Q: An exposed loop phenylalanine stands out at this site on a bacterial DUF1232 domain-containing protein. How does an antibody Fv engage it?

Target: MSNIIIYQNKYNESKFWKKLYKVVKFTSIGLIEKALVLYYAAKDEATPKWAKSVIFGALGYFVFPLDAIPDIIPVAGYTDDISVLAAALATVIVYIKDEHKQKARAKVENILK

Starting Fv: VH: EVQLVQSGAEVKKPGESLKISCKGSGYTSTRVNIGWVRQMPGKGLEWMGLIYLGDSDTEYSPSFQGQVTISADKSITTAYLQWSSLKASDTAMYYCARRDLLRDDQFQSWGQGTLVTVSS VL: DIVMTQTPLSSPVTLGQPASISCRSSQSLSLGNWYVNLSWLQQRPGQPPRLLIYEASKRASGVPDRFSGSGAGTDFTLKISRVEAEDVGVYYCMQHIVVPVTFGGGTKVEIK

The two are predicted to dock like this:
């Protein structure tokens, strides 16, 4: 997980939304909400720059094809979207506010209208 | 109260086609998945795939991709599972299950099952 | 695909005694301390599956409090505190944190 920051150059806001809209219909709501919690935390001005780098690394990994990552870049301990999102959440947990969680839930409900 | 009612048992021969149904009631939202589960005689549960009723988009388990077709008619809240050419190995009980995309208690509702018997 | 491994395969139990079933996943089913996607299903003989437990430890509507779930990460347990005759059946763990949905192989609970 120490190398997640290298994926921040794979992050693109349009790709993030495309991936999210593609998977929201079939993936557990918990996974989708956590990706959105990270997104809203990264948009919060109170979130420190180093934490934003961790978040965009995780979201970049989220939009990058998961099956290709073990063959290209060694990632200690984790090779899938669940593990990467969980590690990012654990790393930046003190900067996650109830507001971010509420926005994430509301956004999921809006997408599914 | 959410209920899933499946079509009745089927006895078929190899090579025949079949389409079984899972009709939901007690909800009006199309923000649901209907999943299909196979249980071969004496065996465990196997996930076959999901359909989103809102737009009929599907996701298949790899071992069932290309083996069956999952479809839906959202106007009557019904999902379908179909085979173009049945094999004896398709003999099994088939269940549908409903996932509400916004509820935490995923797959709270299950159909009663449809027994499909394929024999010469 | 996330592989789900249940033990034991069969759990014969004396009526009124506890039963304990284990499920291990090939990948974590937890997202931090605030979300876990592990469900337990009960399938009584001749019946469809029934949701017992969701999010590792939450009882579904209508499920008696003798059923309890615990665990996080990759290791989960279902306990029946006092097995009753109606608890005979096969119990499955299930994950839907990612697609495809996957099940454990099942644990048969029976009265000896």
């Amino acid at each position: 997980m120490s190398n997640i920051i290298i994926y921040q150059n794979k992050y693109n806001e349009s790709k993030f939304w495309k991936k999210l809209y593609k998977v929201v219909k079939f993936t557990s709501i918990g996974l989708i909400e956590k990706a959105l919690v990270l997104y809203y935390a990264a948009k919060d001005e109170a979130t420190p720059k180093w934490a934003k780098s961790v978040i965009f690394g995780a979201l970049g990994y989220f939009v990058f094809p998961l099956d290709a990552i073990p063959d290209i870049i060694p990632v200690a301990g984790y090779t899938d979207d669940i593990s990467v999102l969980a590690a990012a959440l654990a790393t930046v947990i003190v900067y996650i506010k109830d507001e971010h969680k509420q926005k994430a839930r509301a956004k999921v409900e809006n997408i599914l209208k | 109260e959410v209920q899933l009612v499946q079509s009745g048992a089927e006895v078929k021969k190899p090579g025949e086609s079949l389409k079984i149904s899972c009709k939901g009631s007690g909800y009006t939202s199309t923000r649901v998945n209907i999943g299909w589960v196979r249980q071969m005689p004496g065996k465990g549960l196997e996930w076959m795939g999901l359909i989103y009723l809102g737009d009929s988009d599907t996701e298949y388990s790899p071992s069932f991709q290309g083996q069956v077709t999952i479809s839906a008619d959202k106007s009557i809240t019904t999902a379908y599972l179909q085979w173009s050419s049945l094999k004896a190995s398709d003999t099994a009980m088939y269940y549908c299950a409903r996932r509400d995309l916004l509820r935490d208690d995923q797959f709270q509702s299950w159909g009663q099952g449809t027994l499909v018997t394929v024999s010469s | 695909d996330i592989v789900m491994t249940q033990t034991p395969l069969s759990s014969p139990v004396t009526l009124g005694q506890p039963a304990s079933i284990s499920c291990r996943s090939s990948q974590s089913l937890s997202l931090g301390n605030w979300y876990v996607n592990l469900s337990w299903l009960q399938q009584r003989p001749g019946q469809p599956p029934r949701l017992l437990i969701y999010e590792a430890s939450k009882r579904a509507s209508g499920v008696p409090d003798r059923f309890s779930g615990s665990g996080a990460g990759t290791d989960f347990t279902l306990k029946i505190s006092r097995v009753e005759a109606e608890d005979v059946g096969v119990y499955y763990c299930m994950q839907h944190i990612v697609v495809p949905v996957t099940f454990g192989g099942g644990t048969k609970v029976e009265i000896k």

A: With each chain numbered sequentially, that residue is target F26, cradled by VH CDR2 and VL CDR3. VH D55 and D57 form salt bridges with neighbouring target K25, while VL CDR1 lies against the target's helices. All structures and binding effects here are computed and would need confirming by experiment.

Q: Could VH I51P with VL L31F boost affinity?

A: No, predicted binding drops sharply, so the parent sequence stays. VL L31 normally nestles against target L31, K34, I82 and A86, while VH I51 grazes target F26. The candidate has no reliable pose. Proline may distort VH CDR2, or phenylalanine may crowd the helices.

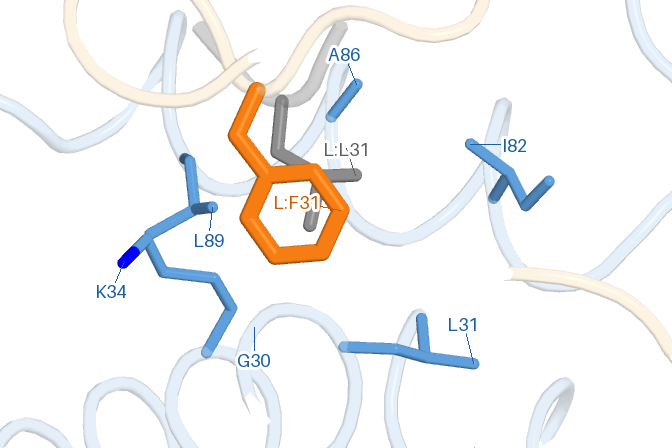
VL L31F is overlaid on the parent pose, old side chain gray and new orange, with target L31, K34, I82 and A86 in blue. Here and below, any dashes link polar atoms that lie close in one sampled model; the text follows the consensus of the predictions, so the two can differ.

Q: True or false: the VL Y35F, V99L candidate binds less tightly than the parent sequence.

A: False; modelled binding is roughly equal, and neither is kept. VL F35 lacks the hydroxyl that bonds to target S28, but still meets target G30 and adds target L31, perhaps compensating. Either side chain at VL 99 rests against target F26.

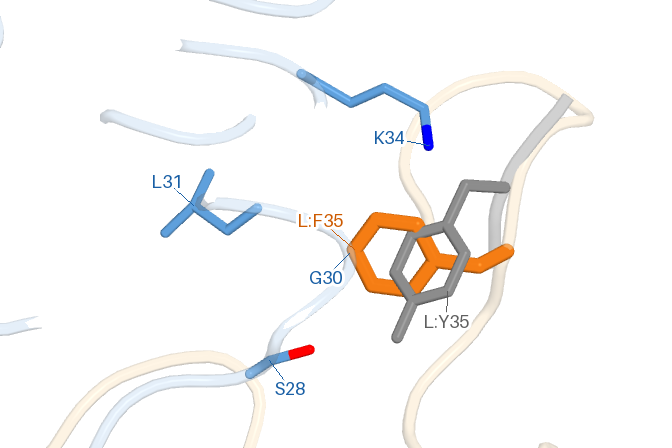
VL Y35F is shown with target S28, G30 and L31.

Q: Would adopting VH L102D and VL S30H improve our hit?

A: No, a predicted setback, with no dependable pose. In CDR3, VH L102 lies against target E109 and L112, and its backbone bonds to target R105. Aspartate plausibly sacrifices nonpolar contact and repels that glutamate, though the peripheral VL substitution could contribute.

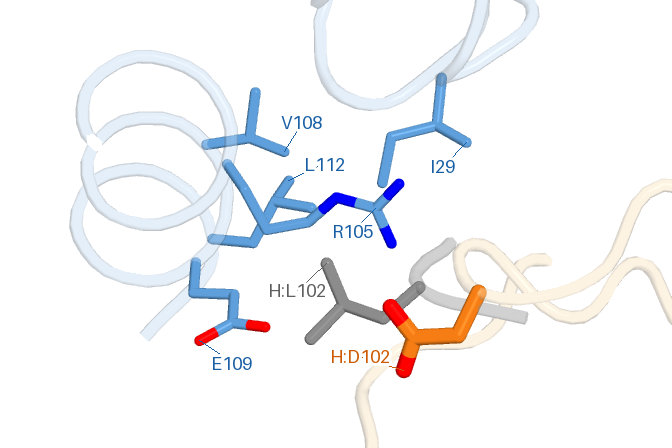
VH L102D appears with target R105, E109 and L112.

Q: Could VL S28L with I97V strengthen binding?

A: No, it is expected to stay level, so neither carries forward. VL V97 retains contact with target I82 and gains a backbone hydrogen bond to target T27. VL L28 only skims target I82 and S83, probably burying little surface.

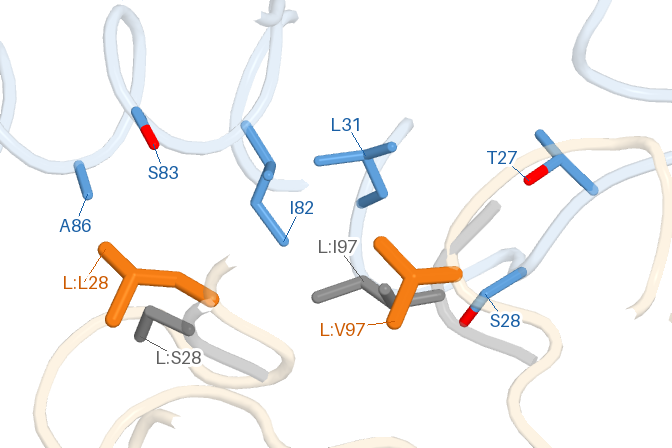
VL I97V and S28L are shown with target T27, I82 and S83.

Q: True or false: VH N33R with D55G weakens binding.

A: True, and the predicted loss is large. In the parent sequence, VH N33 hydrogen-bonds to the backbone of target K25, and VH D55 pairs with its charge. The candidate's pose is uncertain, but removing an acid and adding a bulky cation beside a lysine seems unfavorable.

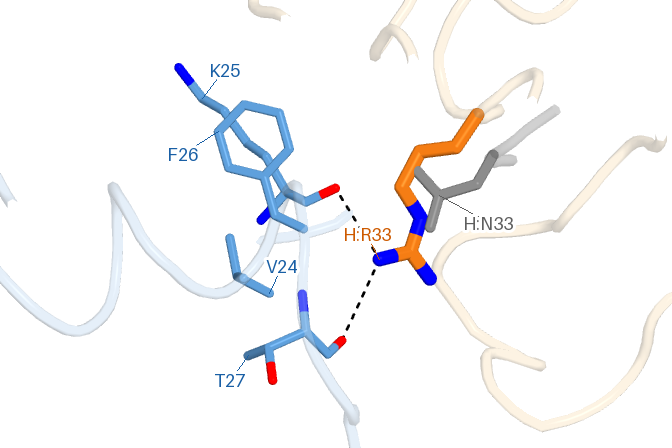
VH N33R appears with target K25, F26 and T27.

Q: Would switching to VH E59Q and VL S30F be an improvement?

A: No, it is modelled as a lateral change, and the parent sequence stands. VH Q59 meets target F26 as the glutamate does. VL F30 merely brushes target A86 despite its size, and VL V98 loses contact with target I82.

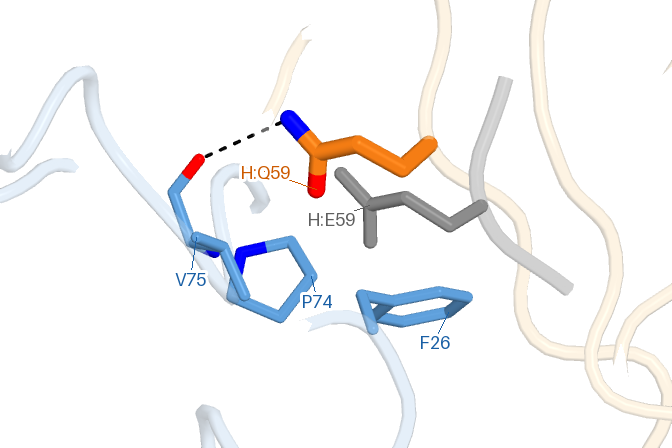
VH E59Q is shown with target F26, P74 and V75.

Q: Could VL G32L with A60F raise affinity?

A: Yes, predicted binding rises, and this becomes the parent sequence. Where VL G32 hardly reaches target A86, leucine covers target L89 and A90, a nonpolar helical patch. VH L101 also gains contact with target I29, and VH D105 bonds to target S28 and the I29 backbone, though VH Y52 leaves target F26. VL 60 makes no lasting contact either way, so leucine is the likelier contributor, but the two are not separated.

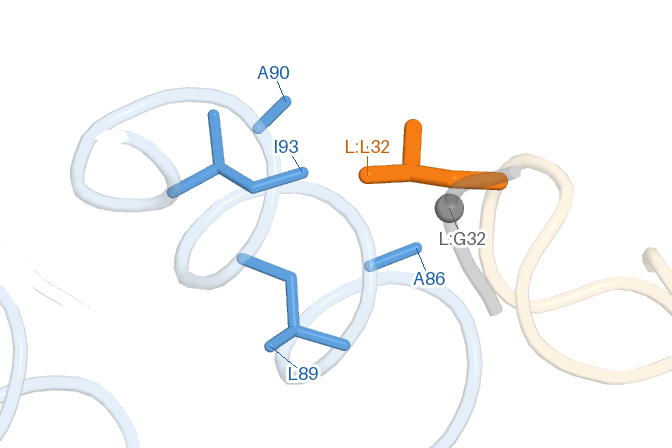
VL G32L appears with target A86, L89, A90 and I93.

Q: True or false: VH D105Y with VL I97Y binds less tightly than this new parent sequence.

A: True, computed binding is weaker. VH Y105 gives up the aspartate's hydrogen bonds to target S28 and I29. VL Y97 still touches target I82 but loses target L31 and a backbone bond with target S28. The rings may be too bulky here.

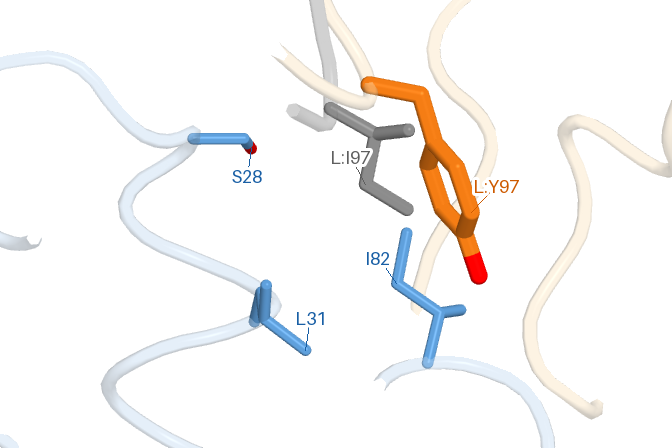
VL I97Y is shown with target S28, L31 and I82.

Q: Would VH D57W with L101W give a better hit?

A: No, the prediction is a step back. VH W101 trades target K25 for V24 and I111, while VH W57 stays against target K25 and F26 but forfeits the salt bridge. VH R99 and L102 also lose contacts. Extra nonpolar bulk apparently cannot repay those losses.

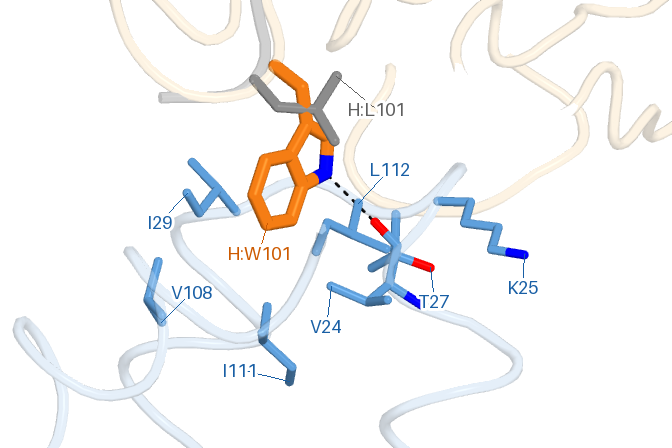
VH L101W appears with target V24, I29, I111 and L112.

Q: Could VH E59D with Q108E tighten binding?

A: Yes, tighter binding is predicted, and both join the parent sequence. The shorter VH D59 still meets target F26, and VH 108 has no stable contact before or after. VL I97 gains a backbone bond to target S28, while VH R99 and D105 lose bonds to target T27 and S28, respectively. These contacts do not clearly explain the gain.

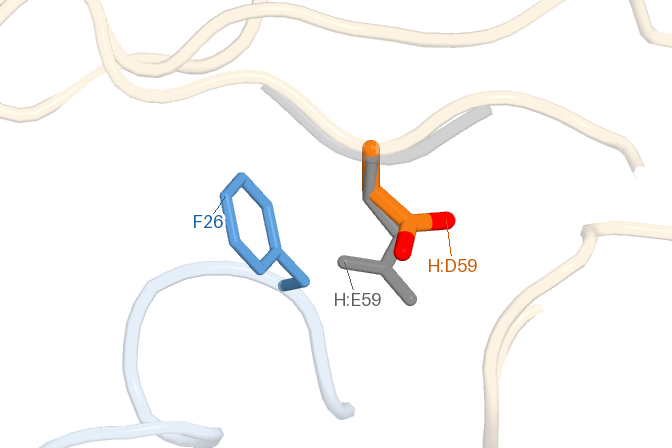
VH E59D is shown with target F26.

Q: True or false: VH Y52R with VL Y35E loosens binding.

A: True, modelled binding is far weaker. VL E35 forms a salt bridge with target K34 but abandons the tyrosine's hydrogen bond and packing at target S28 and G30. VH R52 adds a bond to the target L112 backbone, yet puts positive charge against target K25. Repulsion and the missing rings may outweigh the new bonds.

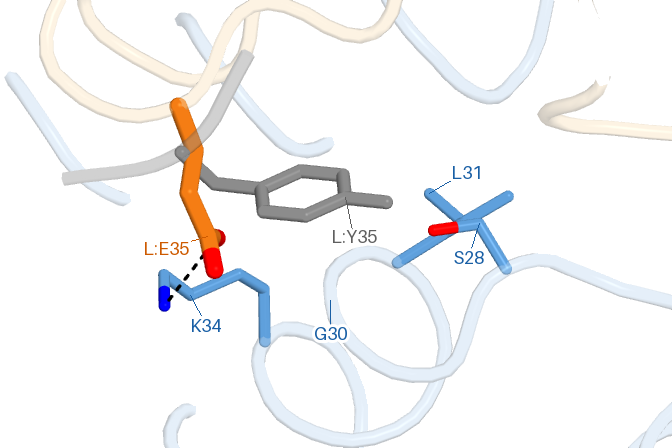
VL Y35E appears with target S28, G30 and K34.

Q: Would taking VH R31Y and D105S improve the binder?

A: No, a major setback is expected. VH Y31 remains against target L112 and K113 but lacks the arginine's bond to the L112 backbone. VH S105 loses the aspartate's hold on target I29, and VH L101 loses that residue too. Serine may be too short, although either substitution could be responsible.

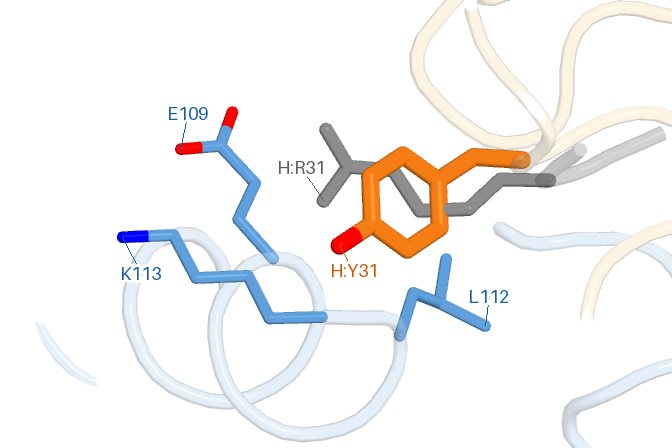
VH R31Y is shown with target E109, L112 and K113.

Q: Could VH T58L with VL S28V increase affinity?

A: No, computed binding holds level, and neither is retained. VH 58 still only grazes target F26, and VL V28 skims target I82 and S83, so both seem too peripheral to help. VH R31 loses its bond to target L112 without evident cost.

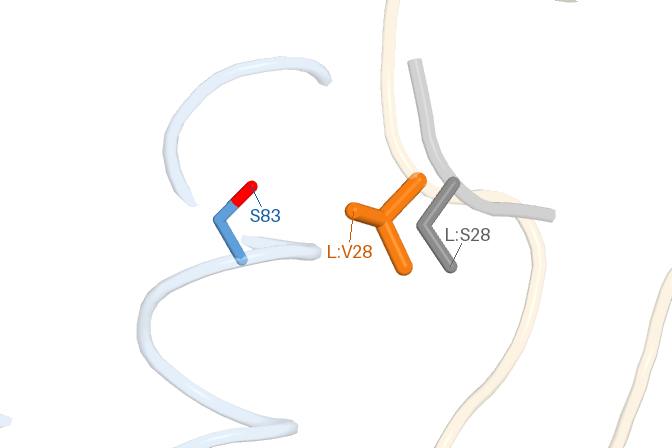
VL S28V appears with target S83.

Q: True or false: VH D104N with VL V36T binds less tightly than the parent sequence.

A: False; it is predicted to bind more tightly, and both are kept. Neither position steadily touches the target, before or after. VH R99 regains its bond to the target T27 backbone, while VH R31 loses its bond to target L112 and contact with target K113. The benefit may be indirect, perhaps through loop shape.

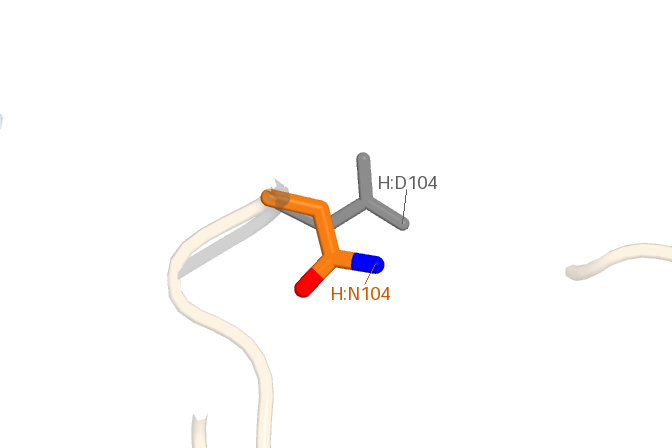
VH D104N is shown with no target residue close enough to draw.

Q: Which candidate is best overall?

A: That one, carrying VH E59D, D104N and Q108E with VL G32L, V36T and A60F. It is predicted to bind far better than the starting Fv, with a confidently modelled interface.

Final Fv: VH: EVQLVQSGAEVKKPGESLKISCKGSGYTSTRVNIGWVRQMPGKGLEWMGLIYLGDSDTDYSPSFQGQVTISADKSITTAYLQWSSLKASDTAMYYCARRDLLRNDQFESWGQGTLVTVSS VL: DIVMTQTPLSSPVTLGQPASISCRSSQSLSLLNWYTNLSWLQQRPGQPPRLLIYEASKRFSGVPDRFSGSGAGTDFTLKISRVEAEDVGVYYCMQHIVVPVTFGGGTKVEIK

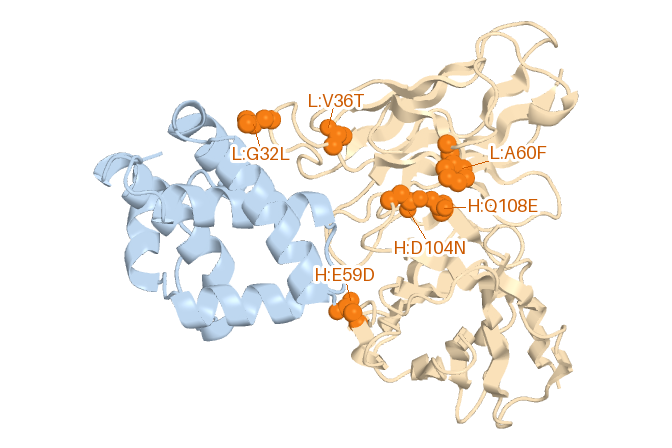
The whole complex shows the target in pale blue, the binder in pale orange and substituted side chains as orange spheres.

Q: What does this target want from a binder?

A: The predictions favor acids at VH 55 and 57 around target K25, supported by VH N33 and Y52, with VH L50, VH D59 and an aliphatic VL 99 against target F26. VH R99 and D105 supply hydrogen bonds to the adjoining target backbone.

For the helices, they favor nonpolar side chains: leucines at VL 31 and 32 and VH 101 and 102, tryptophan at VL 34, an aromatic ring at VL 35, and isoleucine or valine at VL 97.

Because the substitutions come in pairs, the warnings are tentative. Avoid positive charge near target K25, proline at VH 51, acids at VH 102 or VL 35, replacing VH D105, and large rings at VL 31, VL 97, VH 57 or VH 101.